# Minibinder mutations against a Nevskiaceae DUF3293 protein

The target is a DUF3293 domain-containing protein from Nevskiaceae.

Target sequence: MWTSLETAFRTARYYIDCGERAVERRIGIVDPKADAALRRAGCRRSWAVITPCNPGCRRLRDAENAQRLRRLYSELARRGYCHRPAFNCAADGSWPEPGVCLFDIEHRTVVQLARRFRQLAYVAGRLGSAPALYWTQAWWIARPSSAHQDAALINT

Starting binder: MTKEERKKKALEDFVSFLDRNLRLFLLFAQNVEEKGIDDEFAKAVLRSFLSLFKEEFKEFLKELKED

This is the structural model for those sequences.
């Protein structure tokens, strides 16, 4: 079960609308073209993809997920965060989840926002580095130990 | 909030939802056009976006009908 959940997150596909085109990001893969597109879209140092959909990895009805998206959009507007539309799904296209890509927001703030929407994890990266998986609460993560989650993201 | 302000906000919310998500939808629609209708990955993604657009449109229509 826990290995299956971590595998699902690590093999998921993450898409970010960078203006002229969307870019796909994958955990563990450096992509200079995607980094350039993110930079042109306004990202200076780091980015994070979050979704308000399907809290706790429990599939909600589309109406409920749409309502959660409206809440996220309102929260981002209220806070004035720089962001772009984003989307993630499983490798086969199942579990599609719209969300946003935040630009240049501190890790602590991203974690707080993801927790507000009861998300188990999010994906983030620094420009020039491979994206990594970040768990929002360590105590309920069965075992996956991602040695690069908090400090490594900021320092890589 | 007045009735007119509420309806204006509902329209703005619907347009904002489209603006945020329509481009990603169109990028996946291009994938179906390029790879053909049998691309199960792109079709699954398109269905999700269509469902969400429908829910947002229902909410917009609901706000227009409320007195």
């Amino acid at each position: 079960m826990w290995t299956s959940l971590e595998t699902a997150f690590r093999t998921a596909r993450y898409y970010i609308d960078c203006g002229e085109r969307a870019v796909e990001r994958r955990i563990g893969i450096v992509d200079p073209k995607a980094d350039a597109a993110l930079r042109r879209a306004g990202c200076r140092r780091s980015w994070a993809v979050i979704t308000p959909c399907n809290p706790g990895c429990r599939r909600l009805r589309d109406a409920e997920n749409a309502q959660r998206l409206r809440r996220l959009y309102s929260e981002l507007a209220r806070r004035g965060y720089c962001h772009r539309p984003a989307f993630n799904c499983a490798a086969d296209g199942s579990w599609p989840e719209p969300g946003v890509c935040l630009f240049d927001i501190e890790h602590r703030t991203v974690v707080q926002l993801a927790r507000r929407f009861r998300q188990l994890a999010y994906v983030a990266g620094r420009l020039g580095s491979a994206p990594a998986l970040y768990w929002t609460q360590a105590w309920w993560i069965a075992r996956p130990s991602s040695a690069h989650q908090d400090a490594a993201l900021i320092n890589t | 909030m007045t009735k007119e302000e509420r309806k204006k906000k509902a329209l703005e919310d619907f347009v904002s939802f489209l603006d945020r998500n329509l481009r990603l939808f169109l990028l996946f629609a291009q994938n179906v056009e390029e790879k053909g209708i049998d691309d199960e990955f792109a079709k699954a993604v398109l269905r999700s976006f269509l469902s969400l657009f429908k829910e947002e449109f229902k909410e917009f229509l609901k706000e227009l009908k409320e007195d």

All structures and binding effects described here are computed, and however plausible they look, none has been measured.

## The two binder helices

Round 1 tests N21->F in the binder's first helix, where N21 hydrogen-bonds to target Y73. Predicted recognition of the target is much poorer than with the incumbent, the starting design. The variant has no reliable pose. Phenylalanine cannot make the amide's hydrogen bond, which probably contributes to the loss.

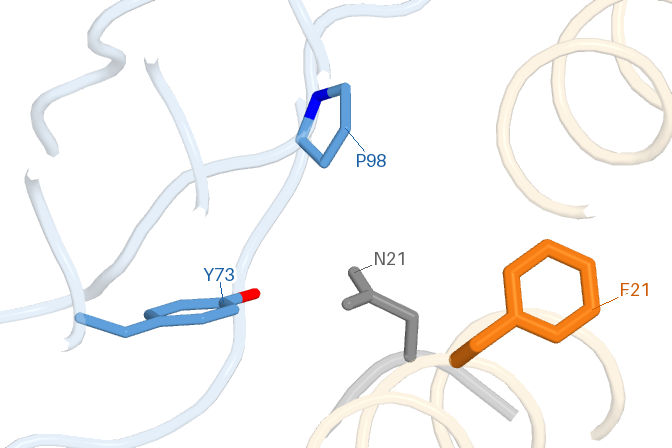
N21->F near target Y73 and P98, with the old side chain gray, the new one orange and target residues blue. The close-ups each come from a single predicted structure, whose polar contacts are dashed; the text counts only contacts that most of the models share.

Round 2 combines N21->I + A44->V + S51->Q. Besides binder N21's bond to Y73, this affects A44, which rests on target G93, and S51, which hydrogen-bonds to target D62. With these mutations, the complex is expected to be far less stable, and its geometry is uncertain. Losing the N21 amide is again a suspect, but the three effects cannot be separated.

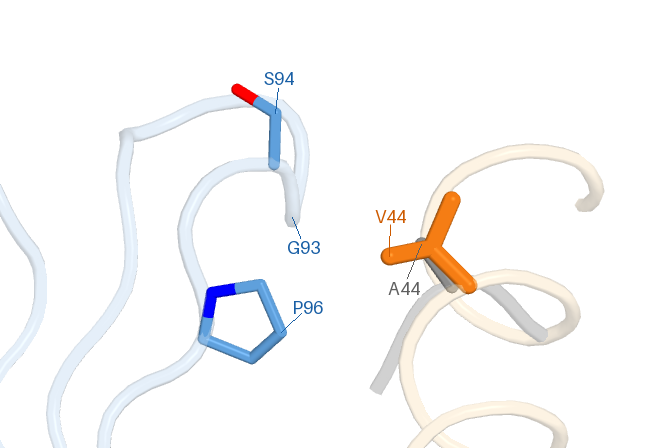
A44->V, laid onto the earlier design's pose, with target G93, S94 and P96.

Round 3 makes V45->I + L52->I in the second helix. Binder V45 touches target F87, and L52 lies against target D62, A66 and P98. The variant is predicted to underperform the incumbent and is not placed with confidence. Both positions stay hydrophobic, so side-chain shape may matter at one or both.

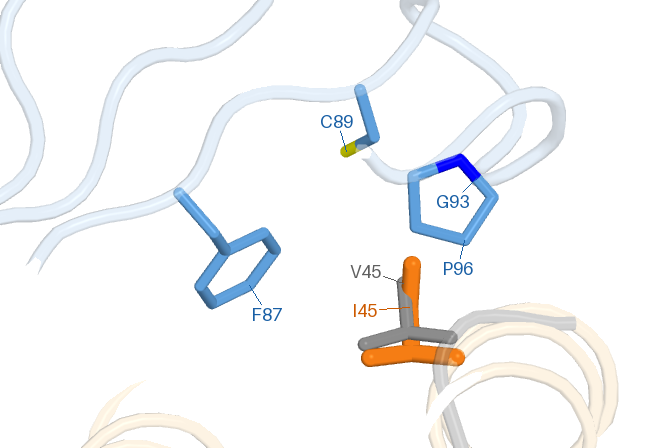
V45->I beside target F87, C89, G93 and P96.

Round 4 tries R20->V + L24->F + E55->H. Binder R20 leans on target Y73 and H83 and hydrogen-bonds to the latter. L24 covers target D17, P85, A86 and F87, while E55 touches target D62 and A63. Modelled recognition is poorer, with no dependable pose. Valine lacks arginine's reach and donors, and phenylalanine may crowd the leucine site, though neither is tested alone.

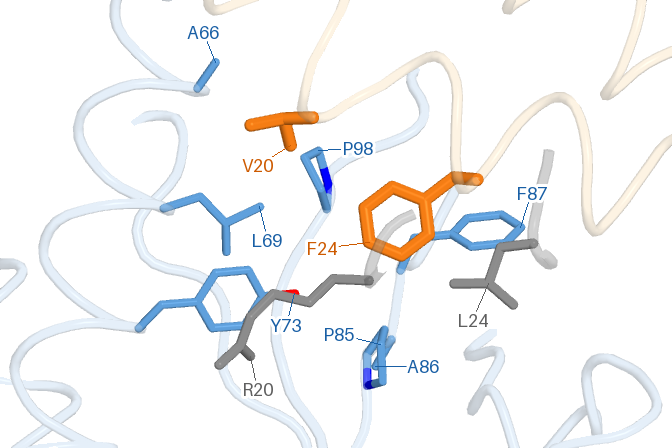
L24->F + R20->V among target residues including Y73, P85, A86 and F87.

## Contacts with the target's helix and strands

Round 5 introduces D13->N at a binder position with no lasting target contact. The complex is predicted to become more stable, and this variant becomes the incumbent. N13 now rests against target R70. Elsewhere, binder R20 gains packing on target P85, and binder N31 hydrogen-bonds to the backbone of target A22. Removing a negative charge near an arginine is not an obvious gain, so the benefit may come from a small shift in how the helix sits.

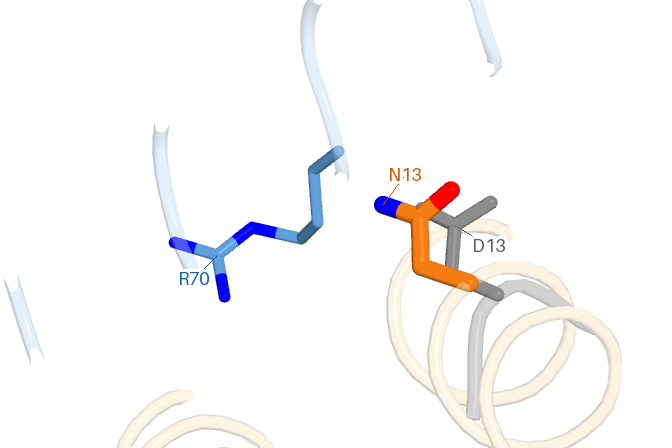
D13->N next to target R70.

Round 6 applies R20->K + N31->K + E55->Q. Binder R20 contacts target Y73, H83 and P85, N31 bonds to the target's A22 backbone, and E55 touches target D62 and A63. In the prediction, this binder falls far behind the incumbent. No trustworthy pose emerges to show which contacts fail.

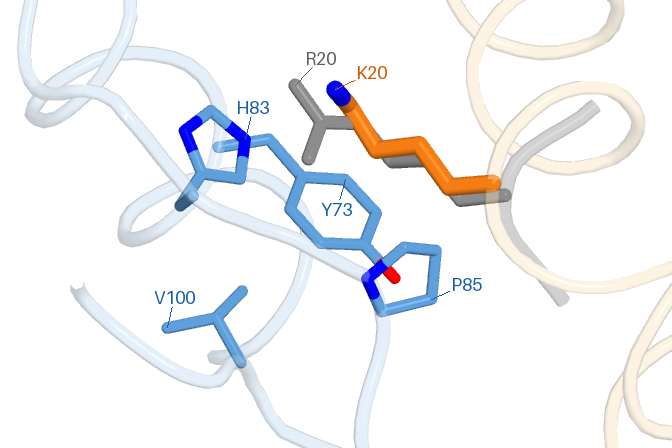
R20->K with target Y73, H83, P85 and V100.

Round 7 pairs F41->I + E55->Q. The ring of binder F41 spreads over target R13, Y15, C89, A91, D92 and G93, and E55 lies against target D62 and A63. Computed recognition is much poorer, and the binding mode is unresolved. Isoleucine may be unable to cover a patch suited to a broad, flat ring, although this round alone cannot assign the loss.

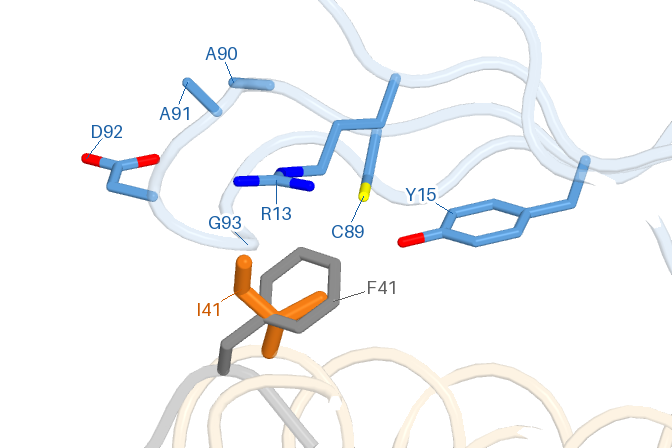
F41->I against target R13, Y15 and the stretch from C89 to G93.

Round 8 tests R20->K + N31->K, replacing the binder residues that hydrogen-bond to target H83 and the A22 backbone. The resulting complex is expected to be less stable. K20 keeps the H83 bond and the Y73 contact but no longer packs on H83 or P85, and K31 finds no steady partner. A like-charge approach between binder K35 and target R21 disappears without making up for this. Arginine's flat guanidinium may fit better than an amine, though the lost N31 bond could also be responsible.

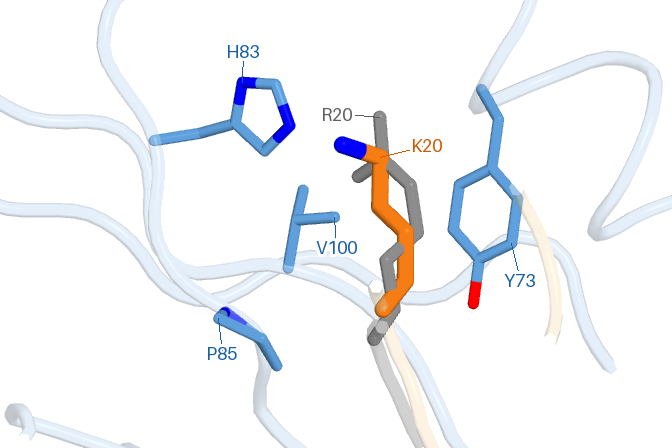
R20->K beside target Y73, H83 and P85.

Round 9 makes R20->L alone, at the binder's contact with target Y73, H83 and P85. This variant is predicted to underperform the incumbent by a wide margin and has no reliable pose. Leucine offers nonpolar surface but less reach and no hydrogen bond. Together with the valine and lysine variants, this suggests that the site favors a long side chain ending in a donor.

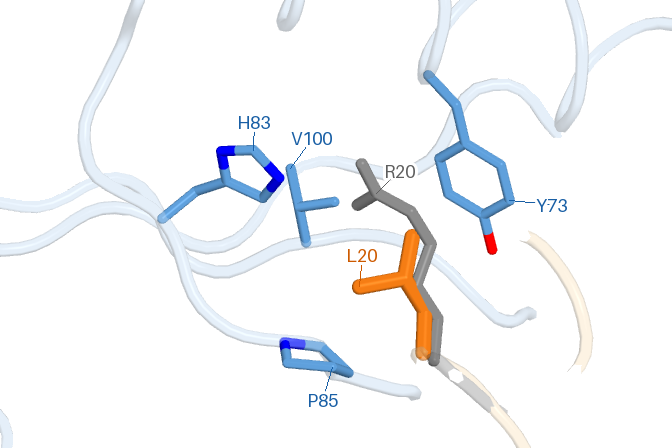
R20->L, laid onto the earlier design's pose, near target Y73, H83, P85 and V100.

## Around target D62 and the binder's loop

Round 10 combines F17->L + L52->Q + E55->L. Binder F17 touches target L69, L52 sits on target D62, A66 and P98, and E55 meets target D62 and A63. Predicted recognition is much poorer, and the placement is uncertain. Shrinking F17 or making position 52 polar could each weaken hydrophobic packing, but no single mutation can be blamed.

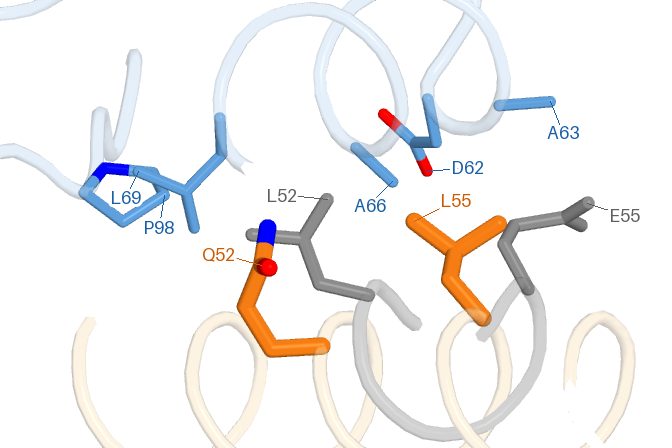
L52->Q + E55->L with target D62, A63, A66, L69 and P98.

Round 11 isolates E55->Q at the binder's contact with target D62 and A63. The complex is expected to be about as stable as before, so the incumbent stays. Q55 touches the same residues, while binder L52 loses its contact with D62. The charge at 55 seems to matter little. This points to F41->I as the likely cause of the loss in round 7, and leaves unexplained why round 6 fares worse than round 8.

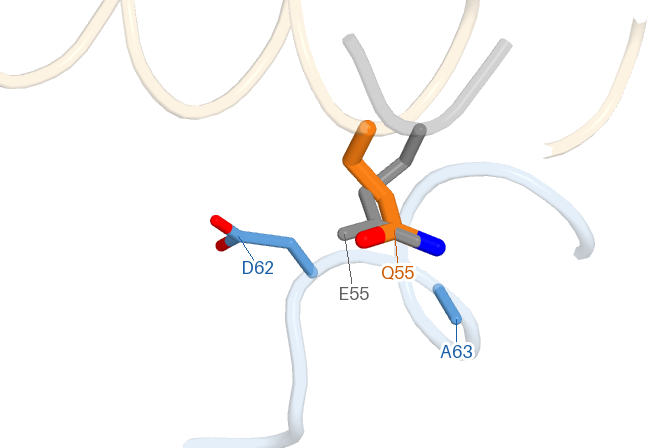
E55->Q beside target D62 and A63.

Round 12 introduces V32->Q + K43->E + S48->K. Binder V32, in the loop, and K43 have no persistent target contacts, while S48 touches target P96. The variant is predicted to outbind the incumbent and replaces it. K48 keeps the P96 contact and adds a salt bridge to target D62. Q32 only grazes target Y15, and E43 makes no steady contact. Binder A44 loosens from target G93, and binder K35 no longer sits close to target R21. The salt bridge is the most obvious explanation, since lysine can lay its chain on a proline while reaching an acid, but the credit belongs to the set.

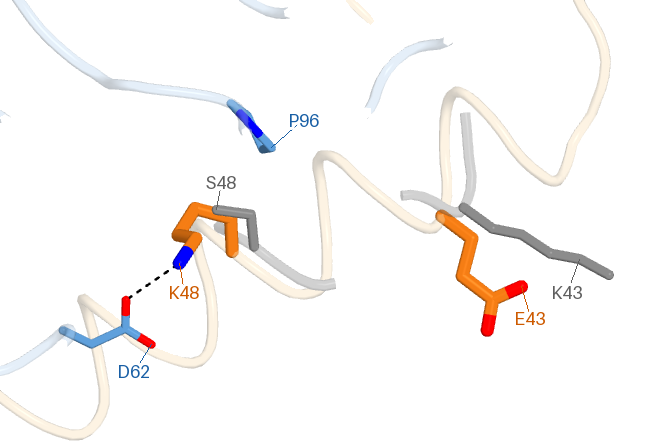
S48->K + K43->E, with target D62 and P96.

Round 13 tries L27->N + Q32->L. Binder L27 lies across target D17, R21 and A22, and Q32 brushes target Y15. Modelled recognition is far poorer, with no convincing pose. L27 has the larger role at the interface and is the likelier cause. Even charged neighbors have nonpolar carbons, which leucine can cover better than a short amide.

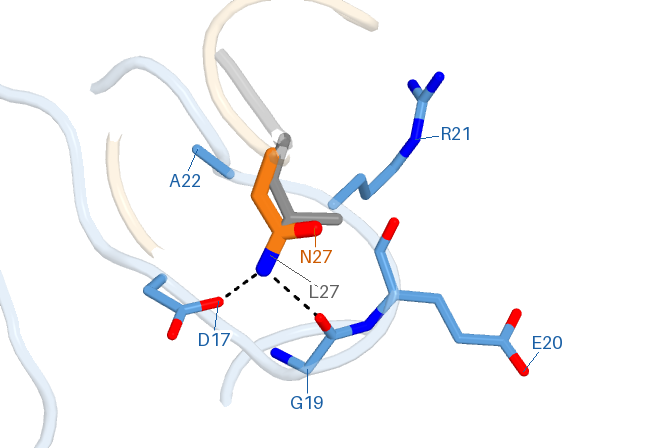
L27->N near target D17, G19, E20, R21 and A22.

Round 14 applies E55->Q to the current incumbent, where binder E55 still touches target D62 and A63. Predicted stability is essentially unchanged, and the mutation is not kept. Q55 preserves both contacts, and binder S51 gains packing on D62. Glutamine and glutamate are similar in size, which may be all this spot requires.

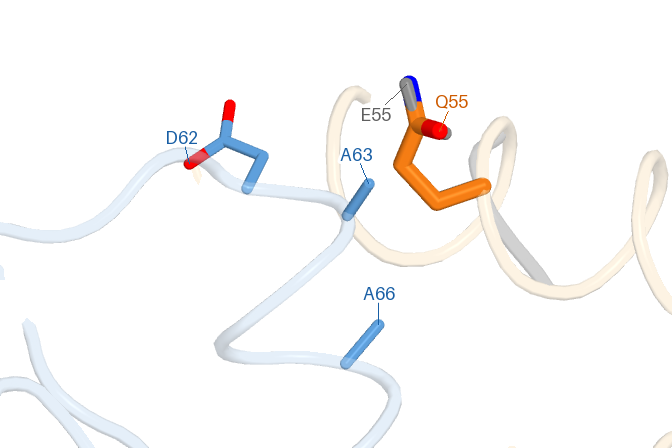
E55->Q with target D62, A63 and A66.

## Around target G93, Y73 and A63

Round 15 combines F17->L + R20->K + F41->I. Binder F17 touches target L69, R20 engages target Y73, H83 and P85, and F41 covers target Y15, C89, D92 and G93. The variant is computed to bind far more weakly than the incumbent, and its pose is unsettled. All three mutations trade a flat group for an aliphatic chain, probably giving up packing surface, though their shares of the loss are unknown.

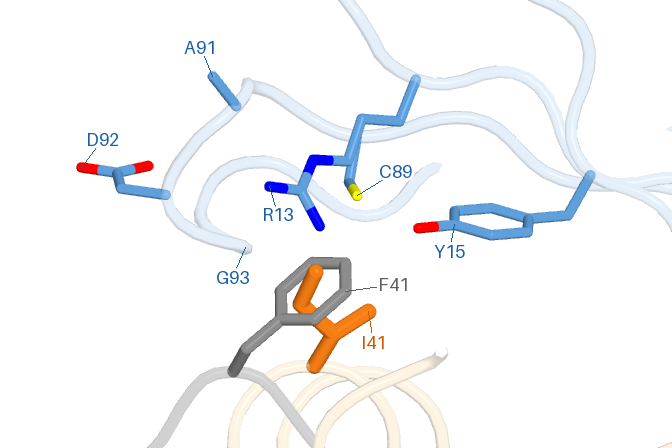
F41->I with target R13, Y15, C89, A91, D92 and G93.

Round 16 tests Q32->T + A44->I. Binder Q32 skims target Y15, and A44 only just reaches target G93 and P96. Predicted recognition is better, and both mutations enter the incumbent. I44 packs against G93, T32 has no steady target contact, and binder R23 loses packing on target G19. Glycine has no side chain, so a larger hydrophobic residue plausibly fills the space above it, although T32 may also help through the loop. The result suggests that extra bulk at 44 was not the main problem in round 2.

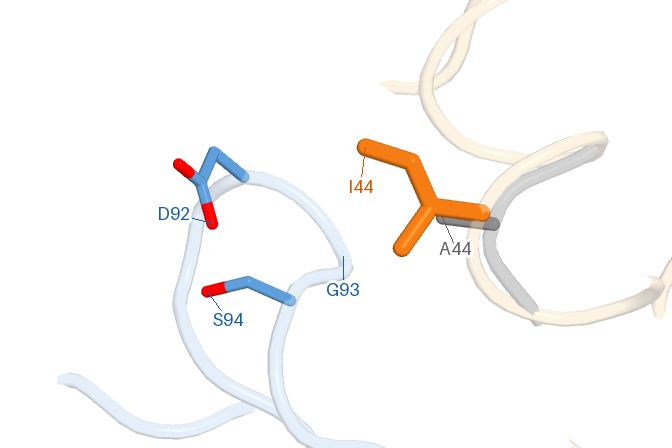
A44->I over target D92, G93 and S94.

Round 17 makes N21->F on this incumbent, in which binder N21 hydrogen-bonds to target Y73. The complex is expected to be much less stable. F21 makes no steady target contact, and new packing between binder R20 and target H83 does not compensate. As in round 1, the ring appears to give up a specific polar contact without supplying a substitute.

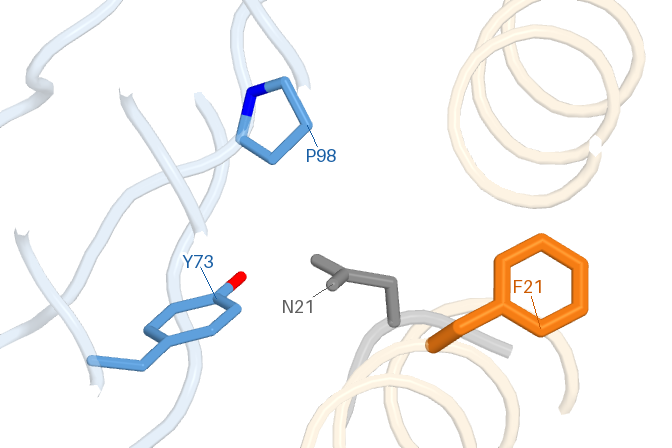
N21->F near target Y73 and P98.

Round 18 tests E55->Q, with binder E55 again resting on target D62 and A63. The variant is predicted to match the incumbent, which is retained. Q55 holds the same contacts, while binder V45 loses its touch on target P96. Position 55 again seems indifferent to the choice of acid or amide.

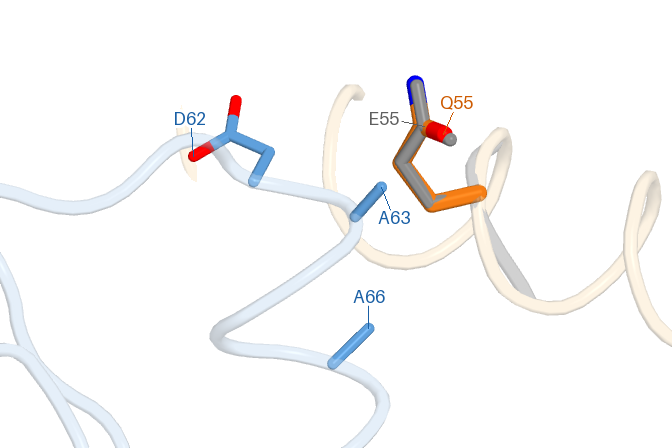
E55->Q beside target D62, A63 and A66.

## The final complex

The best design is the variant from round 16, carrying D13->N + V32->T + K43->E + A44->I + S48->K relative to the start. It is predicted to bind far better than the starting design, and its interface is modelled with confidence.

Final binder: MTKEERKKKALENFVSFLDRNLRLFLLFAQNTEEKGIDDEFAEIVLRKFLSLFKEEFKEFLKELKED

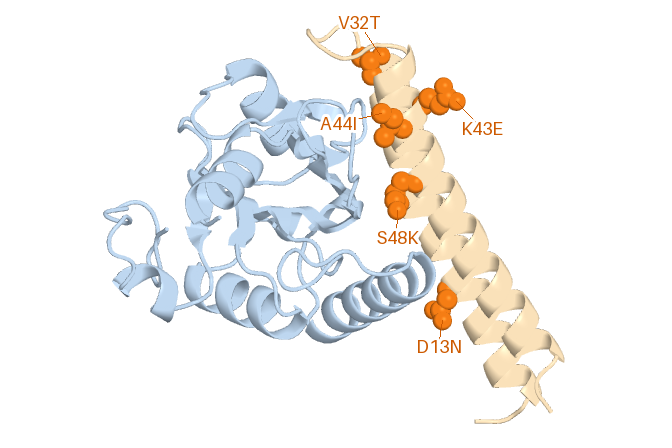
The whole final complex, with the target pale blue, the binder pale orange and the side chains that differ from the start as orange spheres.

## What this target wants

On the binder's first helix, the predictions favor arginine at 20, against target Y73, H83 and P85, and asparagine at 21, bonded to Y73. Single mutations support both choices. Asparagine is also preferred to aspartate at 13, although its R70 contact does not persist in the final model.

The hydrophobic face is best kept intact, on evidence that comes mostly from combined mutations. Binder F17 meets target L69 and Y73, and L27 covers target D17, R21 and A22. Binder L24, F28, V45 and F49 surround target F87. Binder F41 supplies a broad ring over target C89, D92 and G93, and L52 lies on target A66 and P98.

The favored additions on the second helix are isoleucine at 44, over target G93, and lysine at 48, paired with target D62, though each arrived with other mutations. The final model also has salt bridges from binder R23 to target D17 and from binder E56 to target R70, and a hydrogen bond from binder S51 to D62. Position 55 accepts glutamate or glutamine.

The predictions argue against hydrophobic replacements at 20 and 21 and, less directly, against losing the rings at 17 and 41 or putting polar residues at 27 and 52. Even conservative swaps deserve caution where the packing is close.